# Shaping a minibinder against a Mycobacterium amidase

A loop phenylalanine is the landmark of this site on the Mycobacterium amidase. Around it lie a glutamate and a second loop running serine, isoleucine, histidine, proline, methionine, making a largely nonpolar surface with polar edges. A 63-residue minibinder meets it mainly through its fourth helix and a loop near its N-terminus.

Target sequence: MLRRCLAIVPAAGVLALAGCSQPRPVANTAAPTTEVSITAPAAPVRGNEVTIDGFAFQPASLTVTAGTTVTWTNRDEEPHTVAASDGSFHSPGMGTGATFTHTFAAAGTFDYVCSIHPMMRGTVVVTG

Starting binder: SYNFRPYFSKREVAEIFKDDPEARRAFLDFLERGGKPKLFKKLPRRVQRAVLEEMRERYRRRQ

The predicted pose of the binder on its target:
């Protein structure tokens, strides 16, 4: 079937839900579903997220409780990695927009670097 | 405290930019000003690319 009520826009890839023009959505259908990329970088960093931007981990020091899964997201055009100095975790190369996660099971302080750009350093402090 | 300066000697910079004296001077000046990441992004793109390619090459040699 070709376009439904949400025409071509779909850009090739957007489909409508029944009731496409409803506002409720927003939440996600406002337009195709949360297609919103980076409009403004003002979003605050959550307590379990690190962004990689400007050759820096933000925040440079993150404190979480044991059992927390931390997510790194690369917003630079340059690829980066997240590599623990004690070897306990190492991401693959992360291109723009890529994410990497690690769950910190035990309390401790975990320093890490980008193994491509070793001047980039961060720390996760895990409390028990 | 985190900056590019400790990772590049003058000899290494001369080699990276052996065929581009203007780029060599720009990057040396950047390092002398402290080598901070925010200032790196203001360098000419060809300078940025050459430096980043060198760092990717160093990484590949360690794998």
């Amino acid at each position: 079937m070709l376009r439904r009520c949400l025409a071509i826009v779909p850009a090739a890839g957007v489909l409508a839900l029944a009731g496409c023009s409803q506002p409720r959505p927003v939440a996600n259908t406002a337009a195709p579903t949360t297609e919103v990329s980076i409009t403004a970088p003002a979003a605050p960093v959550r307590g379990n997220e690190v962004t990689i931007d400007g050759f820096a981990f933000q925040p440079a020091s993150l404190t979480v409780t044991a059992g927390t899964t931390v997510t790194w997201t690369n917003r630079d055009e340059e690829p980066h990695t997240v590599a623990a100095s004690d070897g306990s975790f190492h991401s693959p190369g992360m291109g723009t927009g890529a994410t990497f996660t690690h769950t910190f099971a035990a309390a401790g302080t975990f320093d890490y670097v980008c193994s491509i750009h070793p001047m980039m350093r961060g720390t996760v402090v895990v409390t028990g | 405290s985190y900056n590019f300066r400790p990772y590049f000697s003058k000899r290494e910079v001369a080699e990276i930019f052996k065929d581009d004296p203007e780029a060599r001077r720009a990057f040396l000046d950047f390092l002398e000003r402290g080598g901070k990441p925010k200032l790196f992004k203001k360098l000419p793109r060809r300078v940025q690319r050459a430096v980043l390619e060198e760092m990717r090459e160093r990484y590949r040699r360690r794998q």

All structures and effects described here are predictions from a structural model, and none has been verified by experiment. Each design is made from, and compared with, the parent sequence, meaning the best binder so far. Mutations are always in the binder. Watch position 55, which is Phe in the target and Met in the starting binder.

## Helix 4 and the target's Phe55 and Glu78

The first design is p.Leu52Ala, in helix 4, where the leucine packs against the target's Phe55 and Glu78. Predicted affinity for the target after this mutation: reduced. The model cannot place the variant with confidence, so there are no new contacts to read. Alanine probably falls short of the aromatic ring and the glutamate's methylenes, leaving a gap that leucine fills.

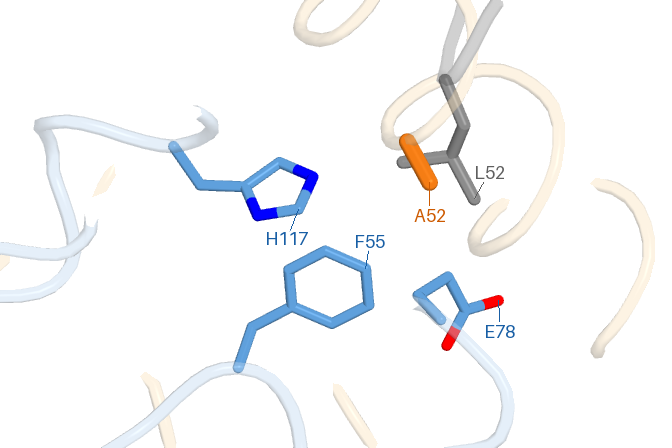
The p.Leu52Ala site with the target's Phe55, Glu78 and His117, showing the old side chain in gray, the new one in orange and target residues in blue. Here and below, any dashes link polar atoms that lie close in one sampled model; a bond that most other predictions lack is treated as absent in the text.

One turn along the helix, p.Arg56Asn replaces an arginine that forms a salt bridge with the target's Glu78. With asparagine in place, predicted binding falls. Asn56 only grazes the target's Ile116, although the binder's Met55 picks up a contact with the target's Pro118. The likely cost is the salt bridge, since asparagine has neither the charge nor the reach to keep it.

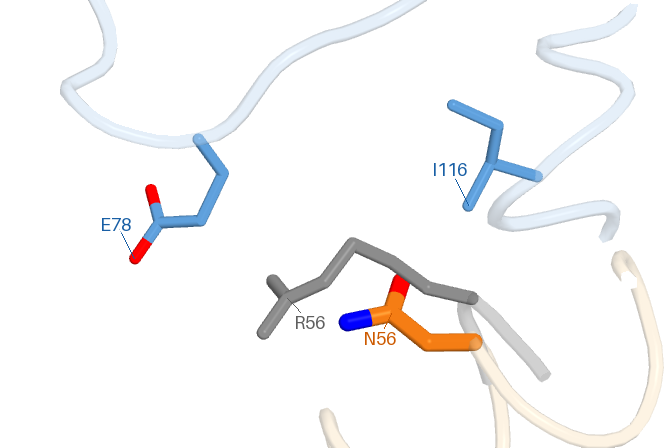
The p.Arg56Asn site with the target's Glu78 and Ile116.

## The N-terminal loop and the target's Arg121

In the binder's loop, p.Tyr2Trp changes a tyrosine that rests against the target's Arg121, a strand residue. Given this mutation, the variant is expected to roughly equal the parent sequence in binding the target. Trp2 keeps the Arg121 contact and also reaches the target's Met119. Either ring can presumably lie along an arginine, and the extra surface brings no clear benefit, so Tyr2 stays.

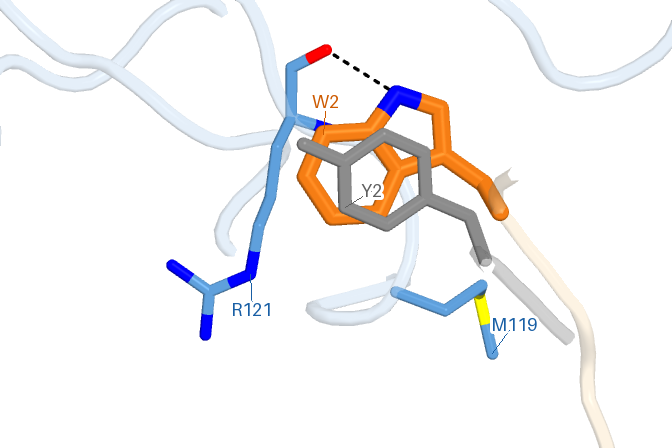
The p.Tyr2Trp site with the target's Met119 and Arg121.

## The nonpolar center of the interface

The next design pairs p.Met55Ile with p.Tyr59Met, both in helix 4. The binder's Met55 packs against the target's His117 and Met119, and its Tyr59 against Ser115 and Ile116. Under these mutations, predicted affinity goes down sharply, and no reliable binding arrangement emerges. Isoleucine is shorter and branches close to the backbone, while methionine lacks tyrosine's flat face. Either could spoil the fit, and this design cannot tell them apart.

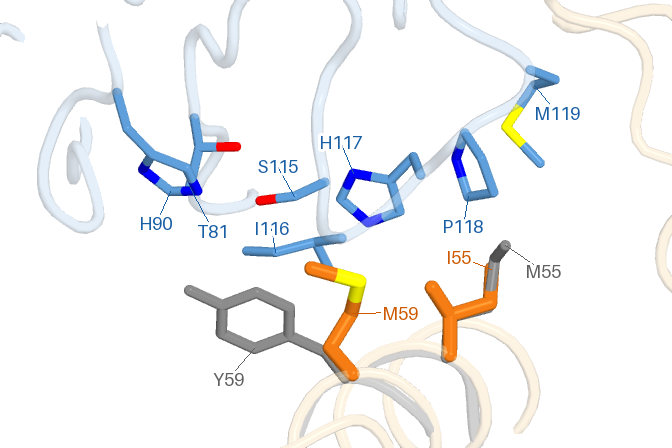
The p.Met55Ile and p.Tyr59Met variant laid onto the parent's pose, with target residues including Ser115, Ile116, His117 and Met119.

Another design combines p.Leu52Trp and p.Arg56Val, replacing the leucine on the target's Phe55 and Glu78 and the arginine paired with Glu78. Modelled affinity after these mutations: reduced. Trp52 packs on the target's Phe55 and His117, Val56 just brushes Ile116, and the binder's Met55 gains Pro118. Meanwhile the binder's Tyr2 leaves the target's Arg121, and its Phe40 and Lys41 leave Phe55. Those distant losses suggest that the bulky indole shifts the binder, though the missing salt bridge could also explain the drop.

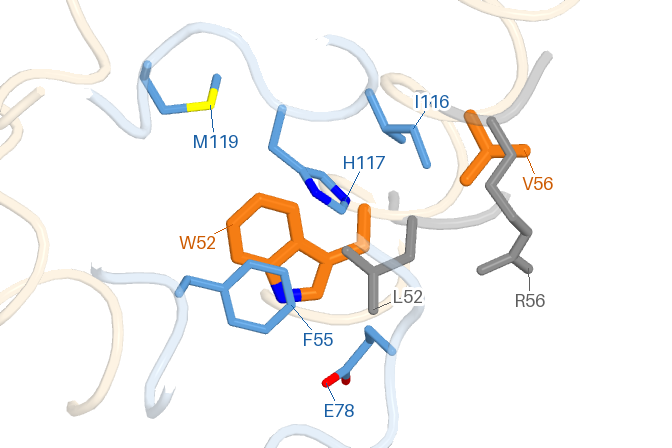
The p.Leu52Trp and p.Arg56Val sites with the target's Phe55, Glu78, Ile116, His117 and Met119.

The pair p.Leu52Tyr and p.Arg56Met alters the same Phe55 packing and Glu78 salt bridge. With both in place, computed binding falls. Where this variant sits on the target is uncertain. Methionine offers some of arginine's length without its charge, and tyrosine is larger and flatter than leucine, so both are plausible contributors.

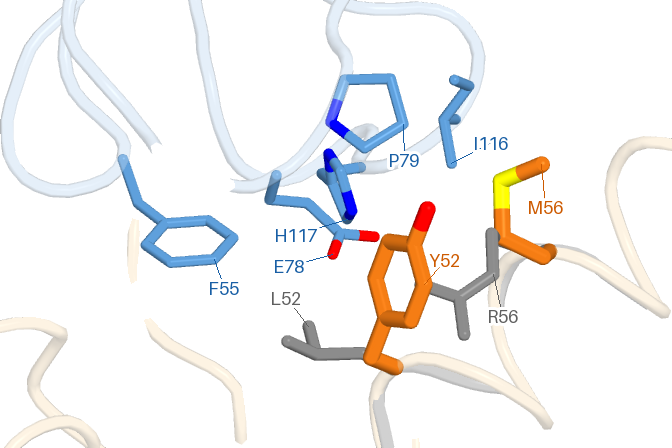
The p.Leu52Tyr and p.Arg56Met variant laid onto the parent's pose, with the target's Phe55, Glu78, Pro79, Ile116 and His117.

Next come p.Tyr7Ile and p.Met55Arg. The binder's Tyr7, in the loop, lies against the target's Pro118 and Met119, while its Met55 meets His117 and Met119 from helix 4. Given these mutations, the variant is expected to fall far short of the parent sequence in binding. The model settles on no dependable pose. Aromatic rings pack well on proline, and burying a charge beside methionine is costly, so the pair may undermine the grip on Met119 from both sides.

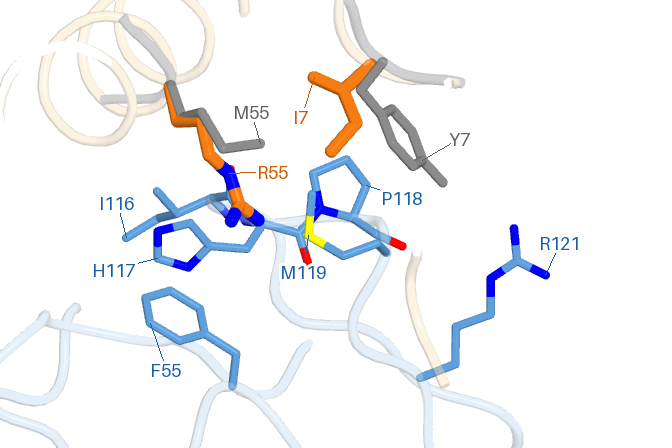
The p.Tyr7Ile and p.Met55Arg variant laid onto the parent's pose, with target residues including His117, Pro118 and Met119.

A further design joins p.Tyr7Asn, at the ring covering the target's Pro118 and Met119, to p.Leu52Arg, at the leucine against Phe55 and Glu78. Under this pair, predicted affinity goes down steeply. The placement is too doubtful to yield contacts. Arginine near Glu78 might look attractive, but both mutations put polar groups where the parent has nonpolar packing, which is the likely problem.

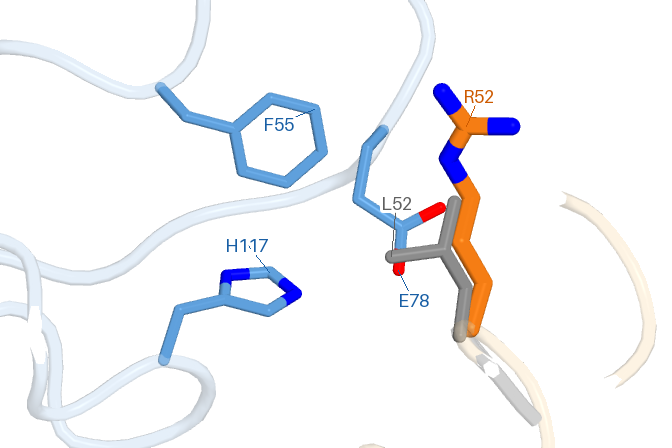
The p.Leu52Arg site, with the variant laid onto the parent's pose beside the target's Phe55, Glu78 and His117.

## The binder's periphery and the target's Ser115

The mutations p.Arg5Lys, in the loop, and p.Leu39Glu, in helix 3, change residues that make no steady contact with the target. Predicted affinity after these mutations: improved. Neither new residue touches the target consistently either, so contacts do not explain the gain. An effect on the binder's own fold or surface charge is possible, and neither mutation can be credited alone. Both enter the parent sequence.

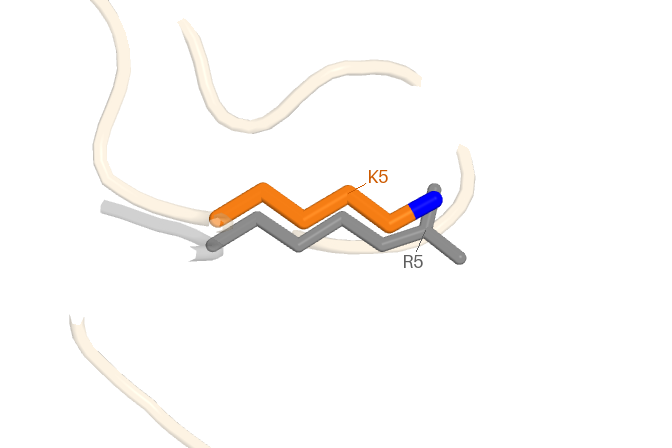
The p.Arg5Lys site, with no target residue close enough to be drawn.

Back in helix 4, p.Tyr59Trp replaces the ring that packs on the target's Ser115 and Ile116. With tryptophan in place, predicted binding rises. Trp59 keeps that packing and adds a hydrogen bond to Ser115. An indole offers a broad face and an NH donor, which probably suits a spot where a serine adjoins an isoleucine. This gain belongs to a single mutation, and Trp59 is carried forward.

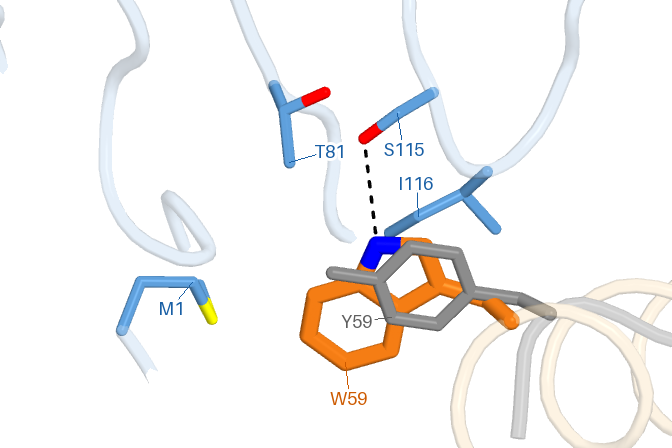
The p.Tyr59Trp site with target residues including Thr81, Ser115 and Ile116.

## Around the target's Phe55

The next design carries p.Phe4Val and p.Leu52Lys. The binder's Phe4 packs from the loop onto the target's Met119, and its Leu52 sits on Phe55 and Glu78. Given this pair, the variant is expected to bind far less well than the parent sequence. No convincing complex is obtained. Valine may be too small to cover Met119, and lysine brings a charge to a position that seems to need nonpolar packing, but their shares are unknown.

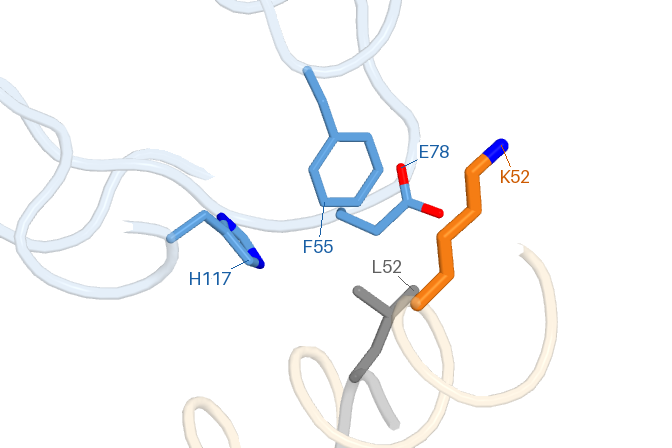
The p.Leu52Lys site with the target's Phe55, Glu78 and His117.

In helix 3, p.Pro37Val comes with p.Lys41Arg. The proline lightly touches the target's Gly54 and Phe55, and the lysine packs on Phe55. Under these mutations, modelled affinity goes up. Val37 skims Gly54, Phe55 and now Met119, while Arg41 only brushes Gly54. Over in helix 4, the binder's Trp59 gains packing on the target's Thr81. The light local contacts hardly explain the gain, but a small change in how the binder seats might. Both mutations join the parent sequence, with their separate effects unresolved.

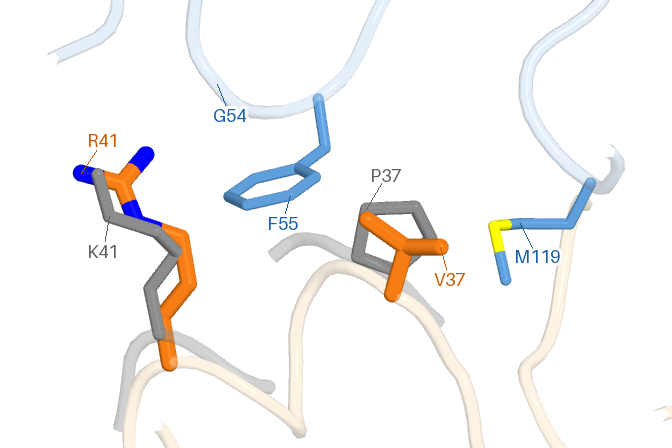
The p.Pro37Val and p.Lys41Arg sites with the target's Gly54, Phe55 and Met119.

The mutation p.Leu52Phe puts a ring in place of the leucine that packs on the target's Phe55 and Glu78. Computed affinity after this change: greatly reduced. Phe52 touches the same residues, but the binder's Arg56 loses its packing against Glu78. The rigid ring may crowd that neighboring interaction. Keeping the same partners does not guarantee the same fit, and since alanine is also disfavored, size and shape both seem to matter here.

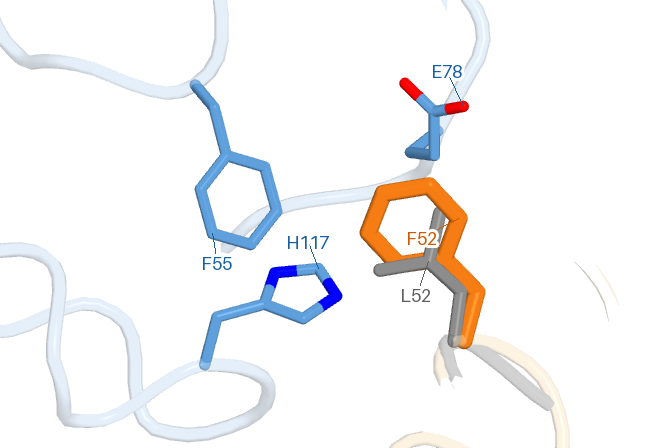
The p.Leu52Phe site, with the parent binder laid onto the new pose beside the target's Phe55, Glu78 and His117.

## The target's Ser115 to Met119 loop and its neighbors

Another helix 4 design combines p.Met55Phe and p.Trp59Arg. The methionine packs on the target's His117 and Met119, while the tryptophan covers Thr81, Ser115 and Ile116 and hydrogen bonds to Ser115. With these mutations in place, predicted binding falls heavily. The model gives no trustworthy placement. Phenylalanine may be too stiff for the space methionine occupies, and arginine, though a hydrogen bond donor, lacks the indole's nonpolar face. Either could be responsible.

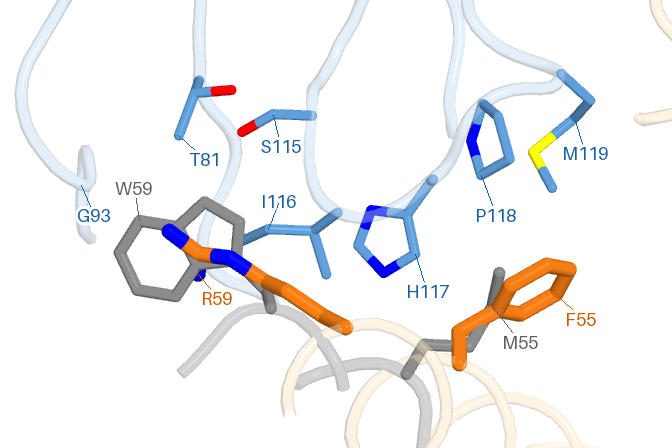
The p.Met55Phe and p.Trp59Arg sites with target residues including Thr81, Ser115, Ile116, His117 and Met119.

In the binder's loop, p.Phe4Tyr and p.Tyr7Phe effectively move a hydroxyl from one ring to another. Phe4 contacts the target's Met119, and Tyr7 contacts Pro118 and Met119. Given this swap, the variant is expected to fall short of the parent sequence in binding. Both rings keep their partners, and the binder's Trp59 even gains the target's Gly93, so the contacts leave the decline unexplained. The hydroxyl may be useful at position 7, awkward at position 4, or both.

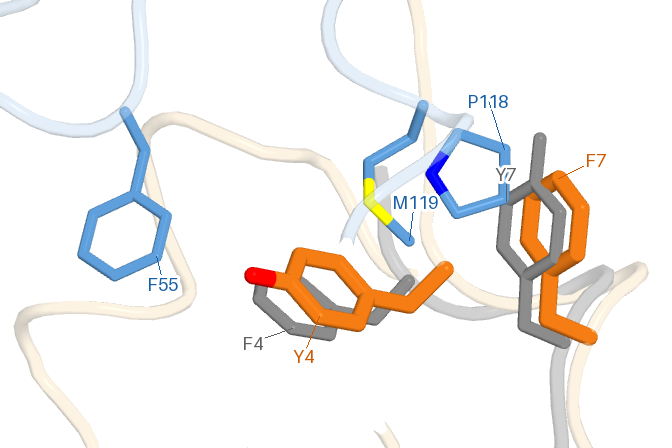
The p.Phe4Tyr and p.Tyr7Phe sites with the target's Phe55, Pro118 and Met119.

The design with p.Phe4Leu and p.Arg56Gln changes the ring on the target's Met119 and the arginine that now packs on Glu78 and Pro79 while forming its salt bridge to Glu78. Under these mutations, predicted affinity goes down. Leu4 still packs on Met119, but Gln56 makes only glancing contact with Pro79 and Ile116. Losing the salt bridge is a likely cause, in line with the asparagine result, though the smaller side chain at position 4 may contribute.

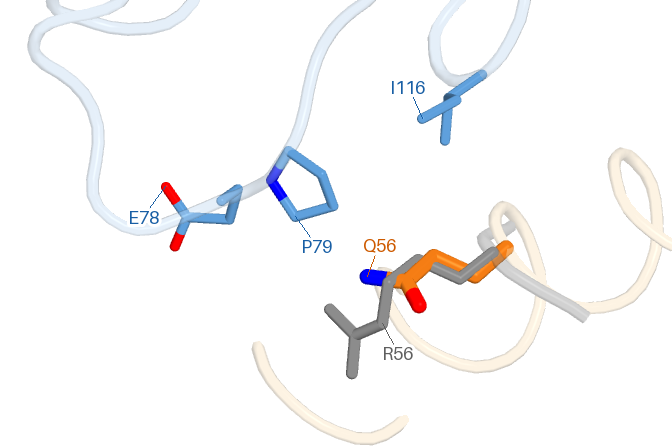
The p.Arg56Gln site with the target's Glu78, Pro79 and Ile116.

## What this target wants from a binder

The best design carries p.Arg5Lys, p.Pro37Val, p.Leu39Glu, p.Lys41Arg and p.Tyr59Trp. It is predicted to bind far better than the starting binder, and its interface is modelled with confidence.

Final binder: SYNFKPYFSKREVAEIFKDDPEARRAFLDFLERGGKVKEFRKLPRRVQRAVLEEMRERWRRRQ

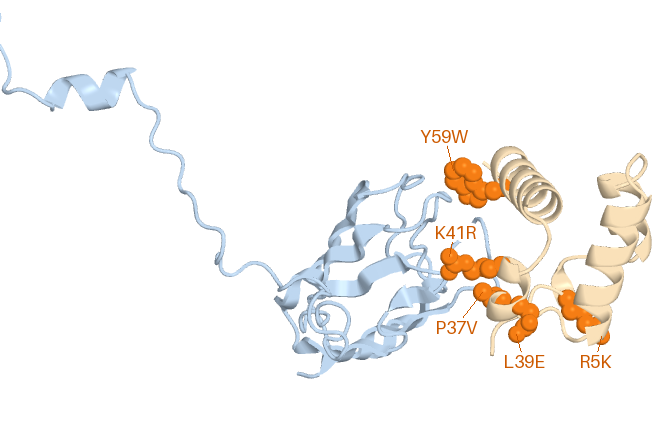
The whole final complex, with the target in pale blue, the binder in pale orange and side chains that differ from the start as orange spheres.

The predictions favor a closely fitted helix 4. Position 52 prefers a medium aliphatic side chain, leucine, against the target's Phe55 and Glu78. Position 56 prefers arginine, long and positive, for the salt bridge to Glu78. Position 59 does best with tryptophan, which covers Thr81 and Ile116 and hydrogen bonds to Ser115. Flexible methionine at binder position 55 appears to suit His117 and Met119, although it is only ever replaced alongside another residue. The binder's Arg62 hydrogen bonds to the backbone of Ser115, but its importance is untested.

In the binder's loop, the predictions favor aromatic rings around the target's Pro118, Met119 and Arg121. Tyrosine and tryptophan do about equally well at position 2, while the preference for Phe4 and Tyr7 rests on paired mutations. Changes at the periphery can help too, for less clear reasons.

The predictions argue against shrinking Leu52 or making it aromatic, putting a neutral residue at position 56, and introducing charged or small polar side chains into the nonpolar contacts at positions 7, 52, 55 and 59.